User: The target is an Hpt domain-containing protein from Fundidesulfovibrio: MDINRVPQALRPLLPEFVASGRETLARVREAVAAGEWEAARKAAHALKGSCQLFQLRELGEAARLAEEALLRGEGAREELREFEELLEAVASGK

The starting design is an antibody Fv: VH: EVKLQESGAELVKPGASVKLSCKASGYTFTNYPIDWVKQRPGQGLEWIGNILPAAGFANYNEKFKNKATLTVDTSSSTAYMQLSSLTSDDSAVYYCARPGAVNIYSGDYGMAFWGQGTSVTVSS VL: DIVMTQSQKFMSTSVGDRVSITCKASQNIGTDLSWYQQKPGKSPKPLIYWATDRDTGVPDRFTGSRSGTDFTLTISNVQSEDLADYFCEQSDDYPYTFGAGTKLELK

Structure prediction before any mutation:
């Protein structure tokens, strides 16, 4: 994932984007662990959130895949791990 | 209470430009995008684009990128849309709208708040 | 562009009836589908977001459902105030796009 493709005007907003993503990811994992599948699905939909606005396509696709897995009644462990790795790459400027 | 107050009706001549305004209140203006939507009878609703006030960054429907220019004034919590080179096809009601998300970083709940609409009539 | 198709332009109904308004997306949009109600001279009113969730203050006689790329707004026990235009909108990818609308009329 190439953070340099994020529009320059939006780059100052990336720290809050990452913080929001981390918080939302934690909510998804908590809901999955509690077996609260509707809450998990709704929180996973929020992971996709503004990825389109920030032009972070790979991150957005990972969020979509996580939501789809949860809609099938799966735990989405691998999909959430992929999302987290991509989000942390954004945080580190990679 | 979230409120989007649009400017008054416009009667303009072909070839002119017009600048419409959308004043936001009841929330932190920079936390949400403002979207603009065109409605003509028989043509339905068309998304023109949106603007992120925190960055002044706009996304445009390709159909409107040479027609509309989106700007904001964060000090007055106001979004603007300028329509240029007006023709009769631009006669429509124009809405501003804001999504129902928690903030610009999270998922949208659709266009939860709409202005009352601004009628633009282009007459020869 | 993602095309949203509302195949029925008009639907006739009576008070107390159950009606279903459909919207089909030209590709997978997940659950990024909203429904709006619009009455003459008024701005659109949000009804449903994320395909199935009612917006604040929307009566429970309005329900949204999804089967793949087929989306349905169902109005049970239709009331006279429900006579309006109904539009779907996708917000999965830019440009956001609307269905052409379905006008619900009294028989």
């Amino acid at each position: 994932m190439d953070i340099n493709r994020v529009p320059q005007a939006l780059r100052p907003l990336l720290p809050e984007f990452v913080a929001s993503g981390r918080e939302t990811l934690a909510r998804v994992r908590e809901a999955v662990a509690a077996g609260e599948w509707e809450a998990a699905r709704k929180a996973a939909h929020a992971l996709k959130g503004s990825c389109q606005l920030f032009q972070l396509r790979e991150l957005g696709e990972a969020a979509r895949l996580a939501e789809e897995a949860l809609l099938r009644g799966e735990g989405a462990r691998e999909e959430l791990r992929e999302f987290e790795e991509l989000l942390e790459a954004v945080a580190s400027g990679k | 209470e979230v409120k989007l107050q649009e400017s008054g009706a416009e009667l303009v001549k072909p070839g002119a430009s017009v600048k419409l305004s959308c004043k936001a209140s009841g929330y932190t203006f920079t936390n949400y995008p403002i979207d603009w939507v065109k409605q003509r009878p028989g043509q339905g609703l068309e998304w023109i684009g949106n603007i992120l006030p925190a960055a002044g960054f706009a996304n445009y429907n390709e159909k409107f990128k040479n027609k509309a220019t989106l700007t904001v004034d964060t000090s007055s919590s106001t979004a603007y849309m300028q329509l240029s080179s007006l023709t009769s096809d631009d006669s429509a009601v124009y809405y501003c709208a804001r999504p129902g998300a928690v903030n610009i970083y999270s998922g949208d709940y659709g266009m939860a708040f709409w202005g009352q609409g601004t009628s633009v009539t282009v007459s020869s | 562009d993602i095309v949203m198709t509302q195949s029925q332009k008009f639907m006739s109904t009576s008070v107390g009836d159950r009606v279903s308004i459909t919207c089909k997306a030209s590709q997978n949009i997940g659950t990024d589908l909203s429904w709006y109600q619009q009455k003459p001279g008024k701005s659109p009113k949000p009804l449903i977001y994320w395909a199935t969730d009612r917006d604040t203050g929307v009566p429970d006689r309005f329900t949204g459902s999804r089967s793949g790329t087929d989306f349905t707004l169902t109005i049970s026990n239709v009331q006279s105030e429900d006579l309006a235009d109904y539009f779907c909108e996708q917000s999965d990818d830019y440009p956001y796009t609307f269905g052409a609308g379905t006008k619900l009329e009294l028989k």

How does it sit?

Model: Every structure and binding effect here is a model's prediction, untested by any assay. Numbering is sequential along each chain, and residues without a chain label are the target's.

The Fv covers a mostly helical surface. Heavy-chain Phe57 rests on Pro7, Ala9 and Leu10, and heavy-chain Tyr105 lies against Glu16, Phe17, Ser20 and Phe54. Light-chain loops meet a more polar patch around His45, Lys48 and Arg64.

User: What about heavy-chain leucine 52 to valine and asparagine 59 to arginine, with light-chain tryptophan 50 to glutamine?

Model: The leucine contacts Leu53, which the asparagine grazes; the tryptophan covers Lys42 and His45. Predicted binding is stronger, making this the running best. Valine touches Leu10 and Leu53, arginine hydrogen-bonds to Gln55 and the Leu53 backbone, and glutamine bonds to Glu67 while staying against His45. The added polar contacts may help, though no substitution is isolated.

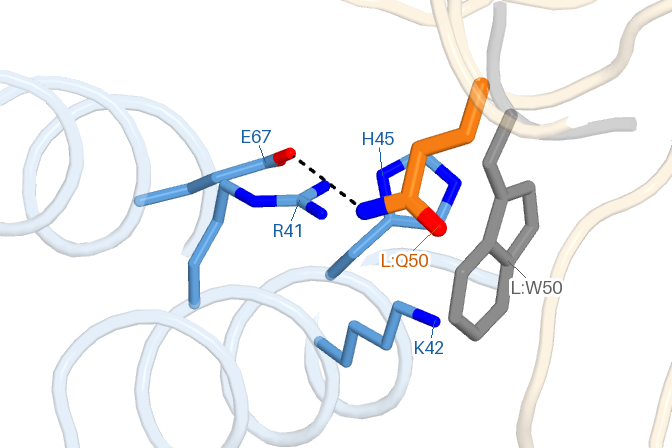
Light-chain tryptophan 50 to glutamine near His45 and Glu67, with the old side chain gray, the new orange and target residues blue. These views use one predicted model apiece and draw its polar contacts as dashes; only those that persist from model to model count as bonds in the text.

User: Building on that, heavy-chain tyrosine 105 to glycine and aspartate 108 to glutamate?

Model: The tyrosine nestles among Leu13, Glu16, Phe17, Ser20 and Phe54; the aspartate hydrogen-bonds to His45. The pair is predicted to weaken binding. Glycine offers only backbone bonds and glutamate hardly reaches His45, so lost ring packing and a lost hydrogen bond may both matter.

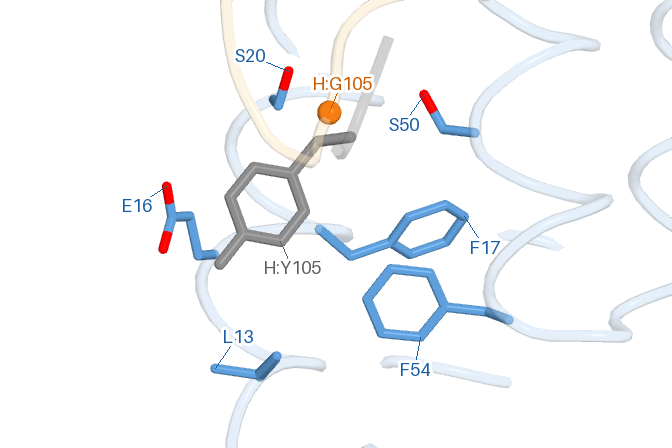
Heavy-chain tyrosine 105 to glycine, beside Phe17 and Phe54.

User: Light-chain aspartate 93 to tyrosine and tyrosine 94 to lysine?

Model: The aspartate forms a salt bridge with Arg57, and the original tyrosine leans on Gln52 and Leu53. Predicted binding is much weaker. The new tyrosine only brushes Arg64 and lysine finds no lasting partner, apparently replacing neither the charge pair nor the packing.

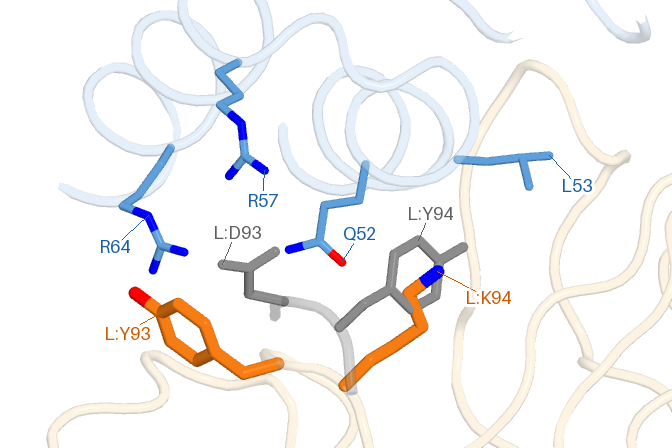
Light-chain aspartate 93 to tyrosine and tyrosine 94 to lysine, near Gln52, Leu53 and Arg57.

User: Heavy-chain phenylalanine 57 to tryptophan, with light-chain aspartate 92 to leucine and tyrosine 96 to alanine?

Model: The phenylalanine covers Pro7, Ala9 and Leu10, the aspartate pairs with Lys48 and Arg64, and the tyrosine hydrogen-bonds to Gln52. These substitutions are predicted to be damaging. Tryptophan keeps the same neighbors, so the lost light-chain salt bridges and hydrogen bond seem the likelier cause.

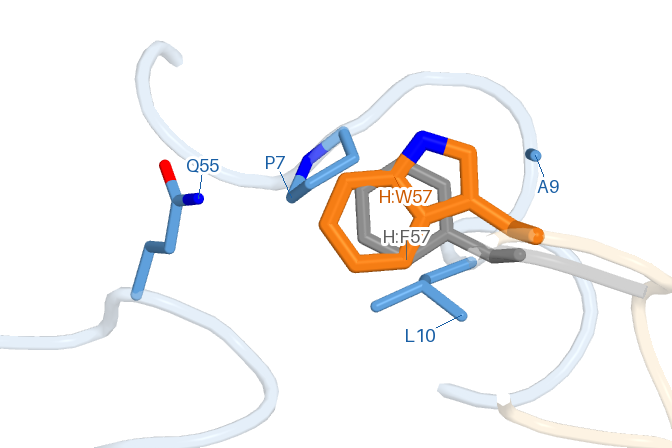
Heavy-chain phenylalanine 57 to tryptophan, beside Pro7, Ala9 and Leu10.

User: Light-chain aspartate 53 to glutamine and tyrosine 94 to leucine?

Model: The aspartate pairs with Arg41, while the tyrosine contacts Gln52 and Leu53. Binding is predicted to weaken. Glutamine reaches Glu38 and Lys42, but leucine makes no stable contact and heavy-chain Arg59 loses its hydrogen bonds. The tyrosine may help organize that region.

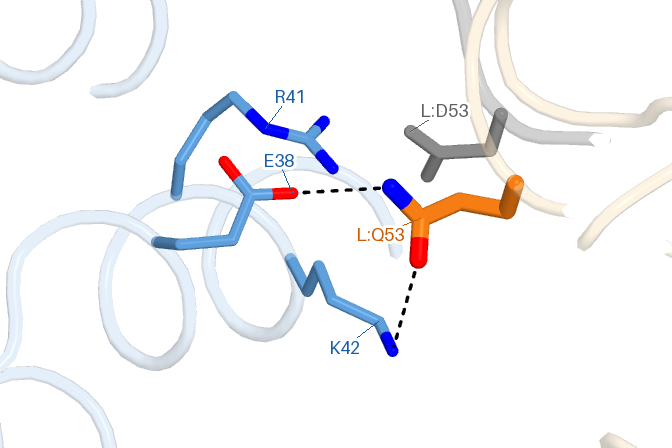
Light-chain aspartate 53 to glutamine, near Glu38, Arg41 and Lys42.

User: Heavy-chain tyrosine 105 to tryptophan, with light-chain aspartate 53 to glycine?

Model: The tyrosine hydrogen-bonds to Glu16 amid Leu13, Phe17 and Phe54; the aspartate bridges to Arg41. Predicted binding is weaker. Tryptophan retains most of the packing but misses Leu13 and the Glu16 bond, while glycine gives up the salt bridge. Either substitution could be responsible.

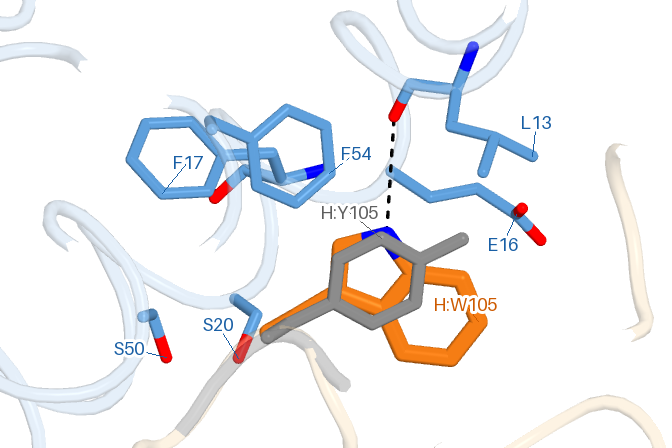
Heavy-chain tyrosine 105 to tryptophan, beside Leu13, Glu16 and Phe17.

User: Heavy-chain phenylalanine 57 to valine and tyrosine 105 to leucine, with light-chain glycine 30 to histidine?

Model: The rings occupy the Leu10 and Phe17 patches, and the glycine skims Arg64 and Glu68. The combination is predicted to be severely damaging. No reliable arrangement of the complex emerges, so contacts cannot explain this, although removing both rings is a plausible cause.

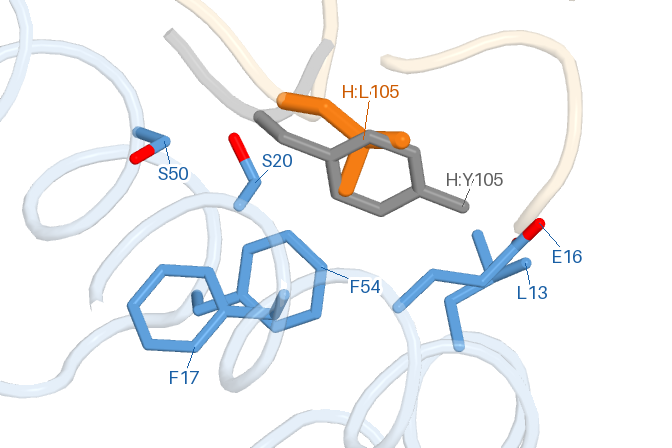
Heavy-chain tyrosine 105 to leucine, with Phe17 and Phe54 drawn.

User: Heavy-chain isoleucine 104 to leucine, with light-chain glutamine 50 to glutamate?

Model: The isoleucine touches Leu53 and bonds through its backbone to Ser50; the glutamine meets His45 and Glu67. The pair is predicted to be tolerated, without displacing the running best. Leucine still touches Leu53. Glutamate gains salt bridges to Arg41 and Lys42, perhaps offset by repulsion from Glu67.

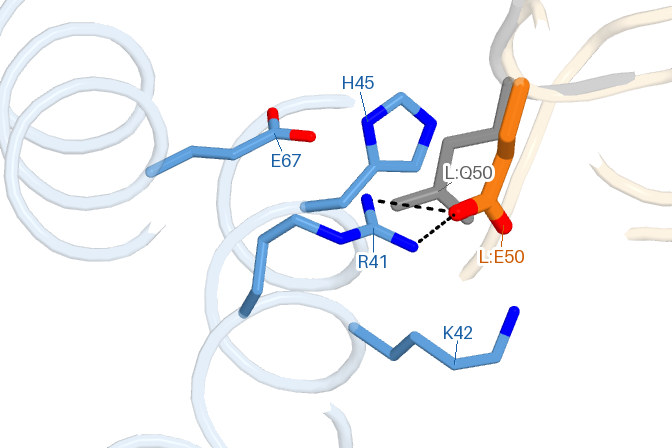
Light-chain glutamine 50 to glutamate, near Arg41, Lys42 and Glu67.

User: Heavy-chain alanine 54 to leucine, with light-chain aspartate 93 to glutamate?

Model: The alanine just reaches Leu13, and the aspartate pairs with Arg57. Predicted binding is essentially unchanged, so the running best stands. Leucine settles against Leu13 while glutamate loses the salt bridge despite keeping the charge, suggesting an even trade.

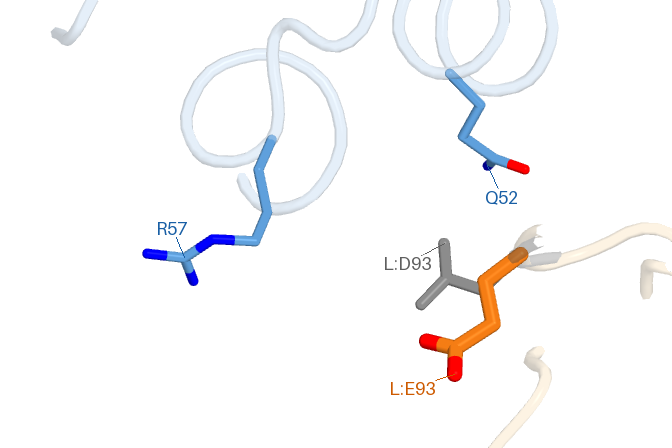
Light-chain aspartate 93 to glutamate, near Gln52 and Arg57.

User: Heavy-chain isoleucine 104 to methionine and tyrosine 105 to arginine?

Model: The isoleucine sits against Leu53, the tyrosine against the Phe17 patch. Together the substitutions are predicted to weaken binding. Methionine shifts toward Glu16 and Phe54, and arginine only forms a salt bridge with Glu16, probably poor compensation for the ring's broad packing.

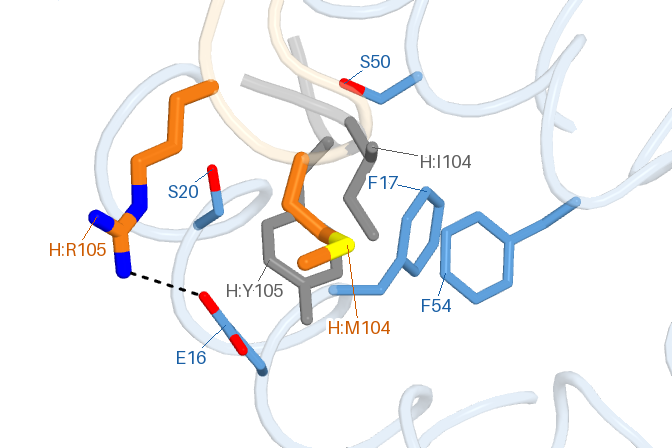
Heavy-chain isoleucine 104 to methionine and tyrosine 105 to arginine near Glu16 and Phe54, with the old binder laid onto the new pose.

User: Heavy-chain serine 106 to tryptophan, with light-chain aspartate 32 to tryptophan and tyrosine 96 to asparagine?

Model: The serine bonds to the Ala46 backbone, the aspartate pairs with Lys48, and the tyrosine bonds to Gln52. Predicted binding is far weaker. The heavy-chain tryptophan meets Ser20, and the light-chain one covers His45, Lys48 and Gly49. That bulk seemingly cannot replace the lost polar contacts, and asparagine finds no steady partner.

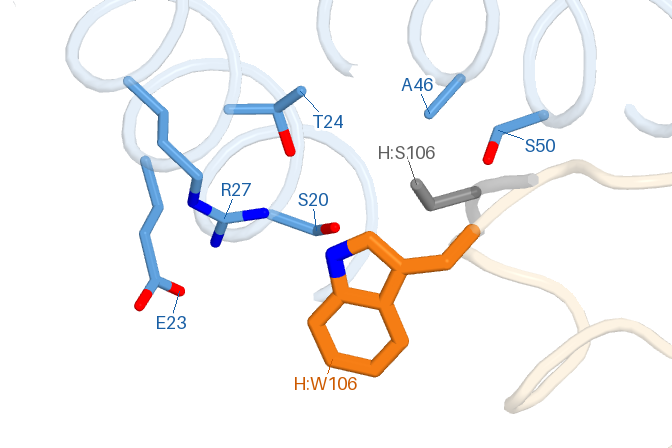
Heavy-chain serine 106 to tryptophan, beside Ser20 and Ala46.

User: Heavy-chain phenylalanine 57 to leucine, arginine 59 to methionine and tyrosine 105 to methionine?

Model: The rings lie on the Leu10 and Phe17 patches, and the arginine bonds to Leu53 and Gln55. This is predicted to weaken binding greatly. Much of the packing survives, but the Ala9 contact, the arginine's bonds and the Glu16 bond disappear. Flexible nonpolar side chains may lack the necessary shape and polarity.

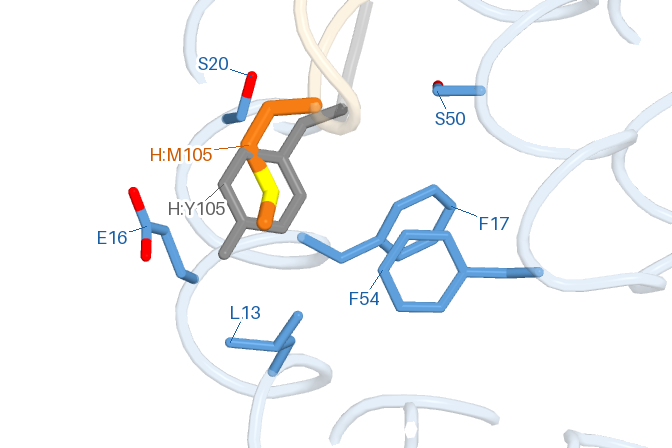
Heavy-chain tyrosine 105 to methionine, beside Glu16, Phe17 and Phe54.

User: Heavy-chain serine 106 to leucine, with light-chain glutamine 50 to serine?

Model: The original serine bonds to the Ala46 backbone; the glutamine touches His45 and bonds to Glu67. The pair is predicted to be advantageous and joins the running best. Leucine fits against Thr24 and Ala46, and the new serine hydrogen-bonds to His45. The gain could come from added nonpolar packing, that bond, or both.

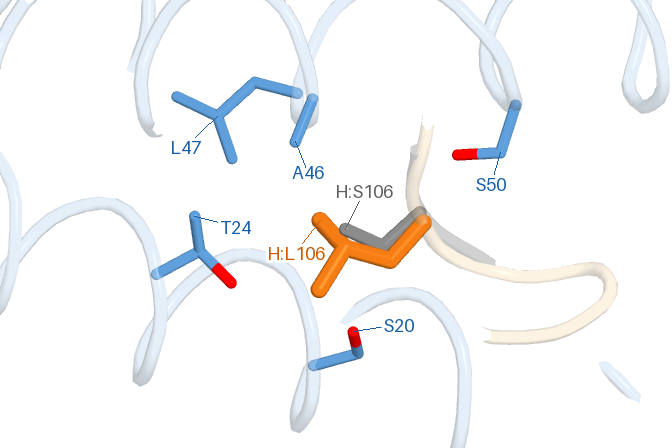
Heavy-chain serine 106 to leucine, beside Thr24 and Ala46.

User: From there, heavy-chain alanine 55 to leucine and phenylalanine 57 to tyrosine, with light-chain aspartate 53 to arginine?

Model: The alanine and phenylalanine share the Ala9 patch; the aspartate pairs with Arg41 near Glu38. Predicted binding is much weaker. Tyrosine keeps the ring's contacts, leucine reaches Leu10 and Leu13, and arginine pairs with Glu38 but approaches Arg41. Heavy-chain Leu106 also leaves Ala46, so repulsion or a shifted fit may be to blame.

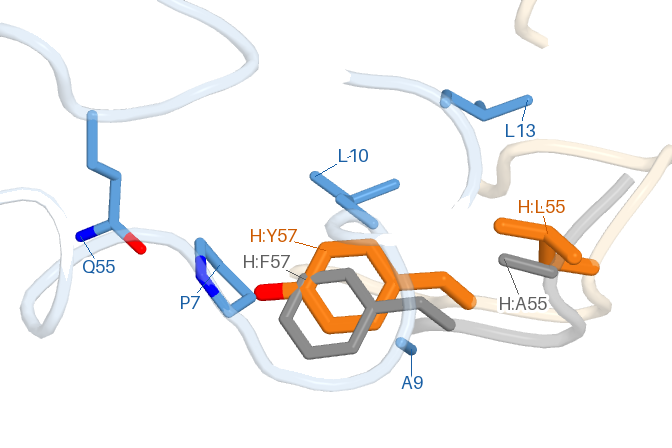
Heavy-chain alanine 55 to leucine and phenylalanine 57 to tyrosine, near Ala9, Leu10 and Leu13.

User: Heavy-chain glycine 107 to aspartate and tyrosine 109 to leucine, with light-chain serine 91 to alanine?

Model: The glycine shares a backbone hydrogen bond with Ala46, the tyrosine covers Gly49 and Ser50, and the serine's backbone bonds to Gln52. The set is predicted to be damaging. Alanine preserves its bond, but aspartate meets Gly49 instead of Ala46 and leucine loses touch, pointing toward the heavy-chain substitutions.

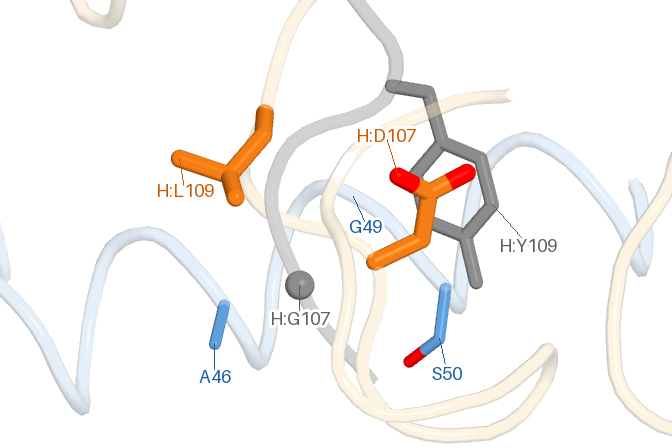
Heavy-chain glycine 107 to aspartate and tyrosine 109 to leucine, near Ala46, Gly49 and Ser50.

User: Heavy-chain phenylalanine 57 to alanine and leucine 106 to serine?

Model: The phenylalanine spans Pro7, Ala9 and Leu10, and the leucine contacts Thr24 and Ala46. Binding is predicted to weaken. Alanine reaches only Leu10, and serine resumes its Ala46 backbone bond. Reduced packing at both sites is the likely cost.

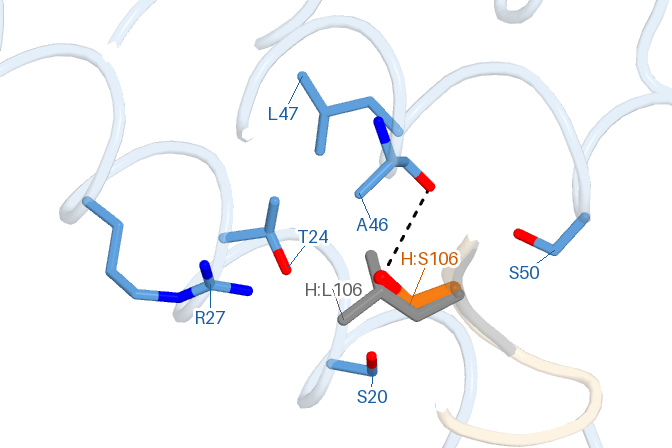
Heavy-chain leucine 106 to serine, beside Thr24 and Ala46.

User: Heavy-chain glycine 107 to alanine, with light-chain aspartate 53 to serine?

Model: The glycine bonds to the Ala46 backbone, and the aspartate pairs with Arg41. Predicted binding is weaker. Alanine's backbone bonds to Ser50 instead, and serine replaces the salt bridge with a hydrogen bond. Even a methyl group may shift the loop, though the lost charge could also matter.

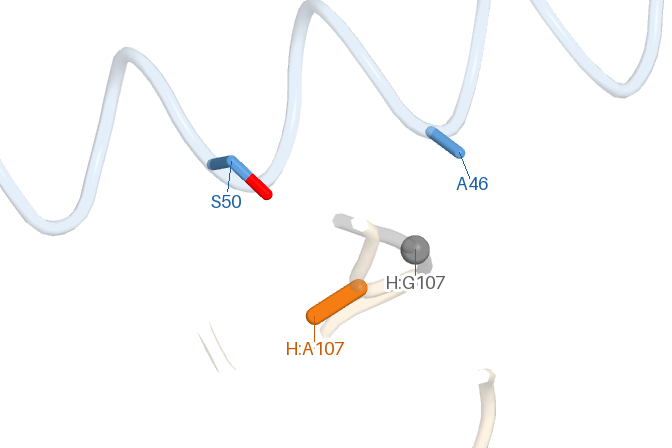
Heavy-chain glycine 107 to alanine, beside Ala46 and Ser50.

User: Which design is best overall, and what does this target want?

Model: The best carries heavy-chain Val52, Arg59 and Leu106 with light-chain Ser50. Its interface is confidently modelled, and its predicted binding is stronger than the starting design's: VH: EVKLQESGAELVKPGASVKLSCKASGYTFTNYPIDWVKQRPGQGLEWIGNIVPAAGFARYNEKFKNKATLTVDTSSSTAYMQLSSLTSDDSAVYYCARPGAVNIYLGDYGMAFWGQGTSVTVSS VL: DIVMTQSQKFMSTSVGDRVSITCKASQNIGTDLSWYQQKPGKSPKPLIYSATDRDTGVPDRFTGSRSGTDFTLTISNVQSEDLADYFCEQSDDYPYTFGAGTKLELK

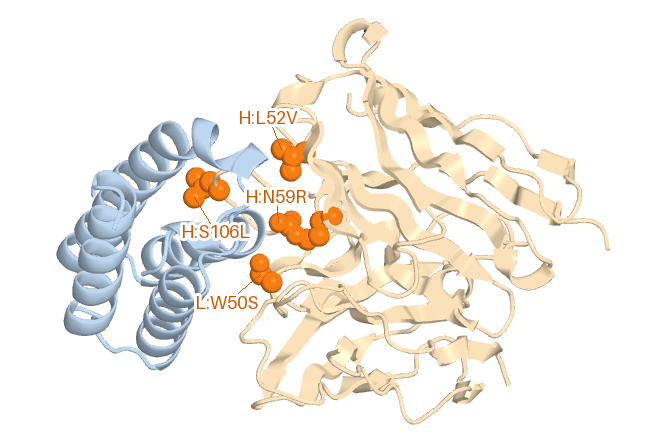
The final complex, with the target pale blue, the binder pale orange and side chains differing from the start as orange spheres.

Because substitutions always come in groups, preferences at single positions are inferences. The predictions favor heavy-chain Phe57 against Pro7, Ala9 and Leu10, and heavy-chain Tyr105 against Leu13, Phe17 and Phe54. Around those rings, they favor branched nonpolar side chains at heavy-chain 52 and 106, a long hydrogen-bond donor at heavy-chain 59, and glycine at heavy-chain 107 for a close backbone approach.

On the polar side, they favor light-chain Asp32, Asp53 and Asp92 facing the target's Lys48, Arg41 and Arg64, a small hydrogen-bonding residue at light-chain 50 beside His45, and light-chain Tyr94 and Tyr96 around Gln52. They disfavor designs that replace these rings, even with other aromatics, or trade those salt bridges for bulk.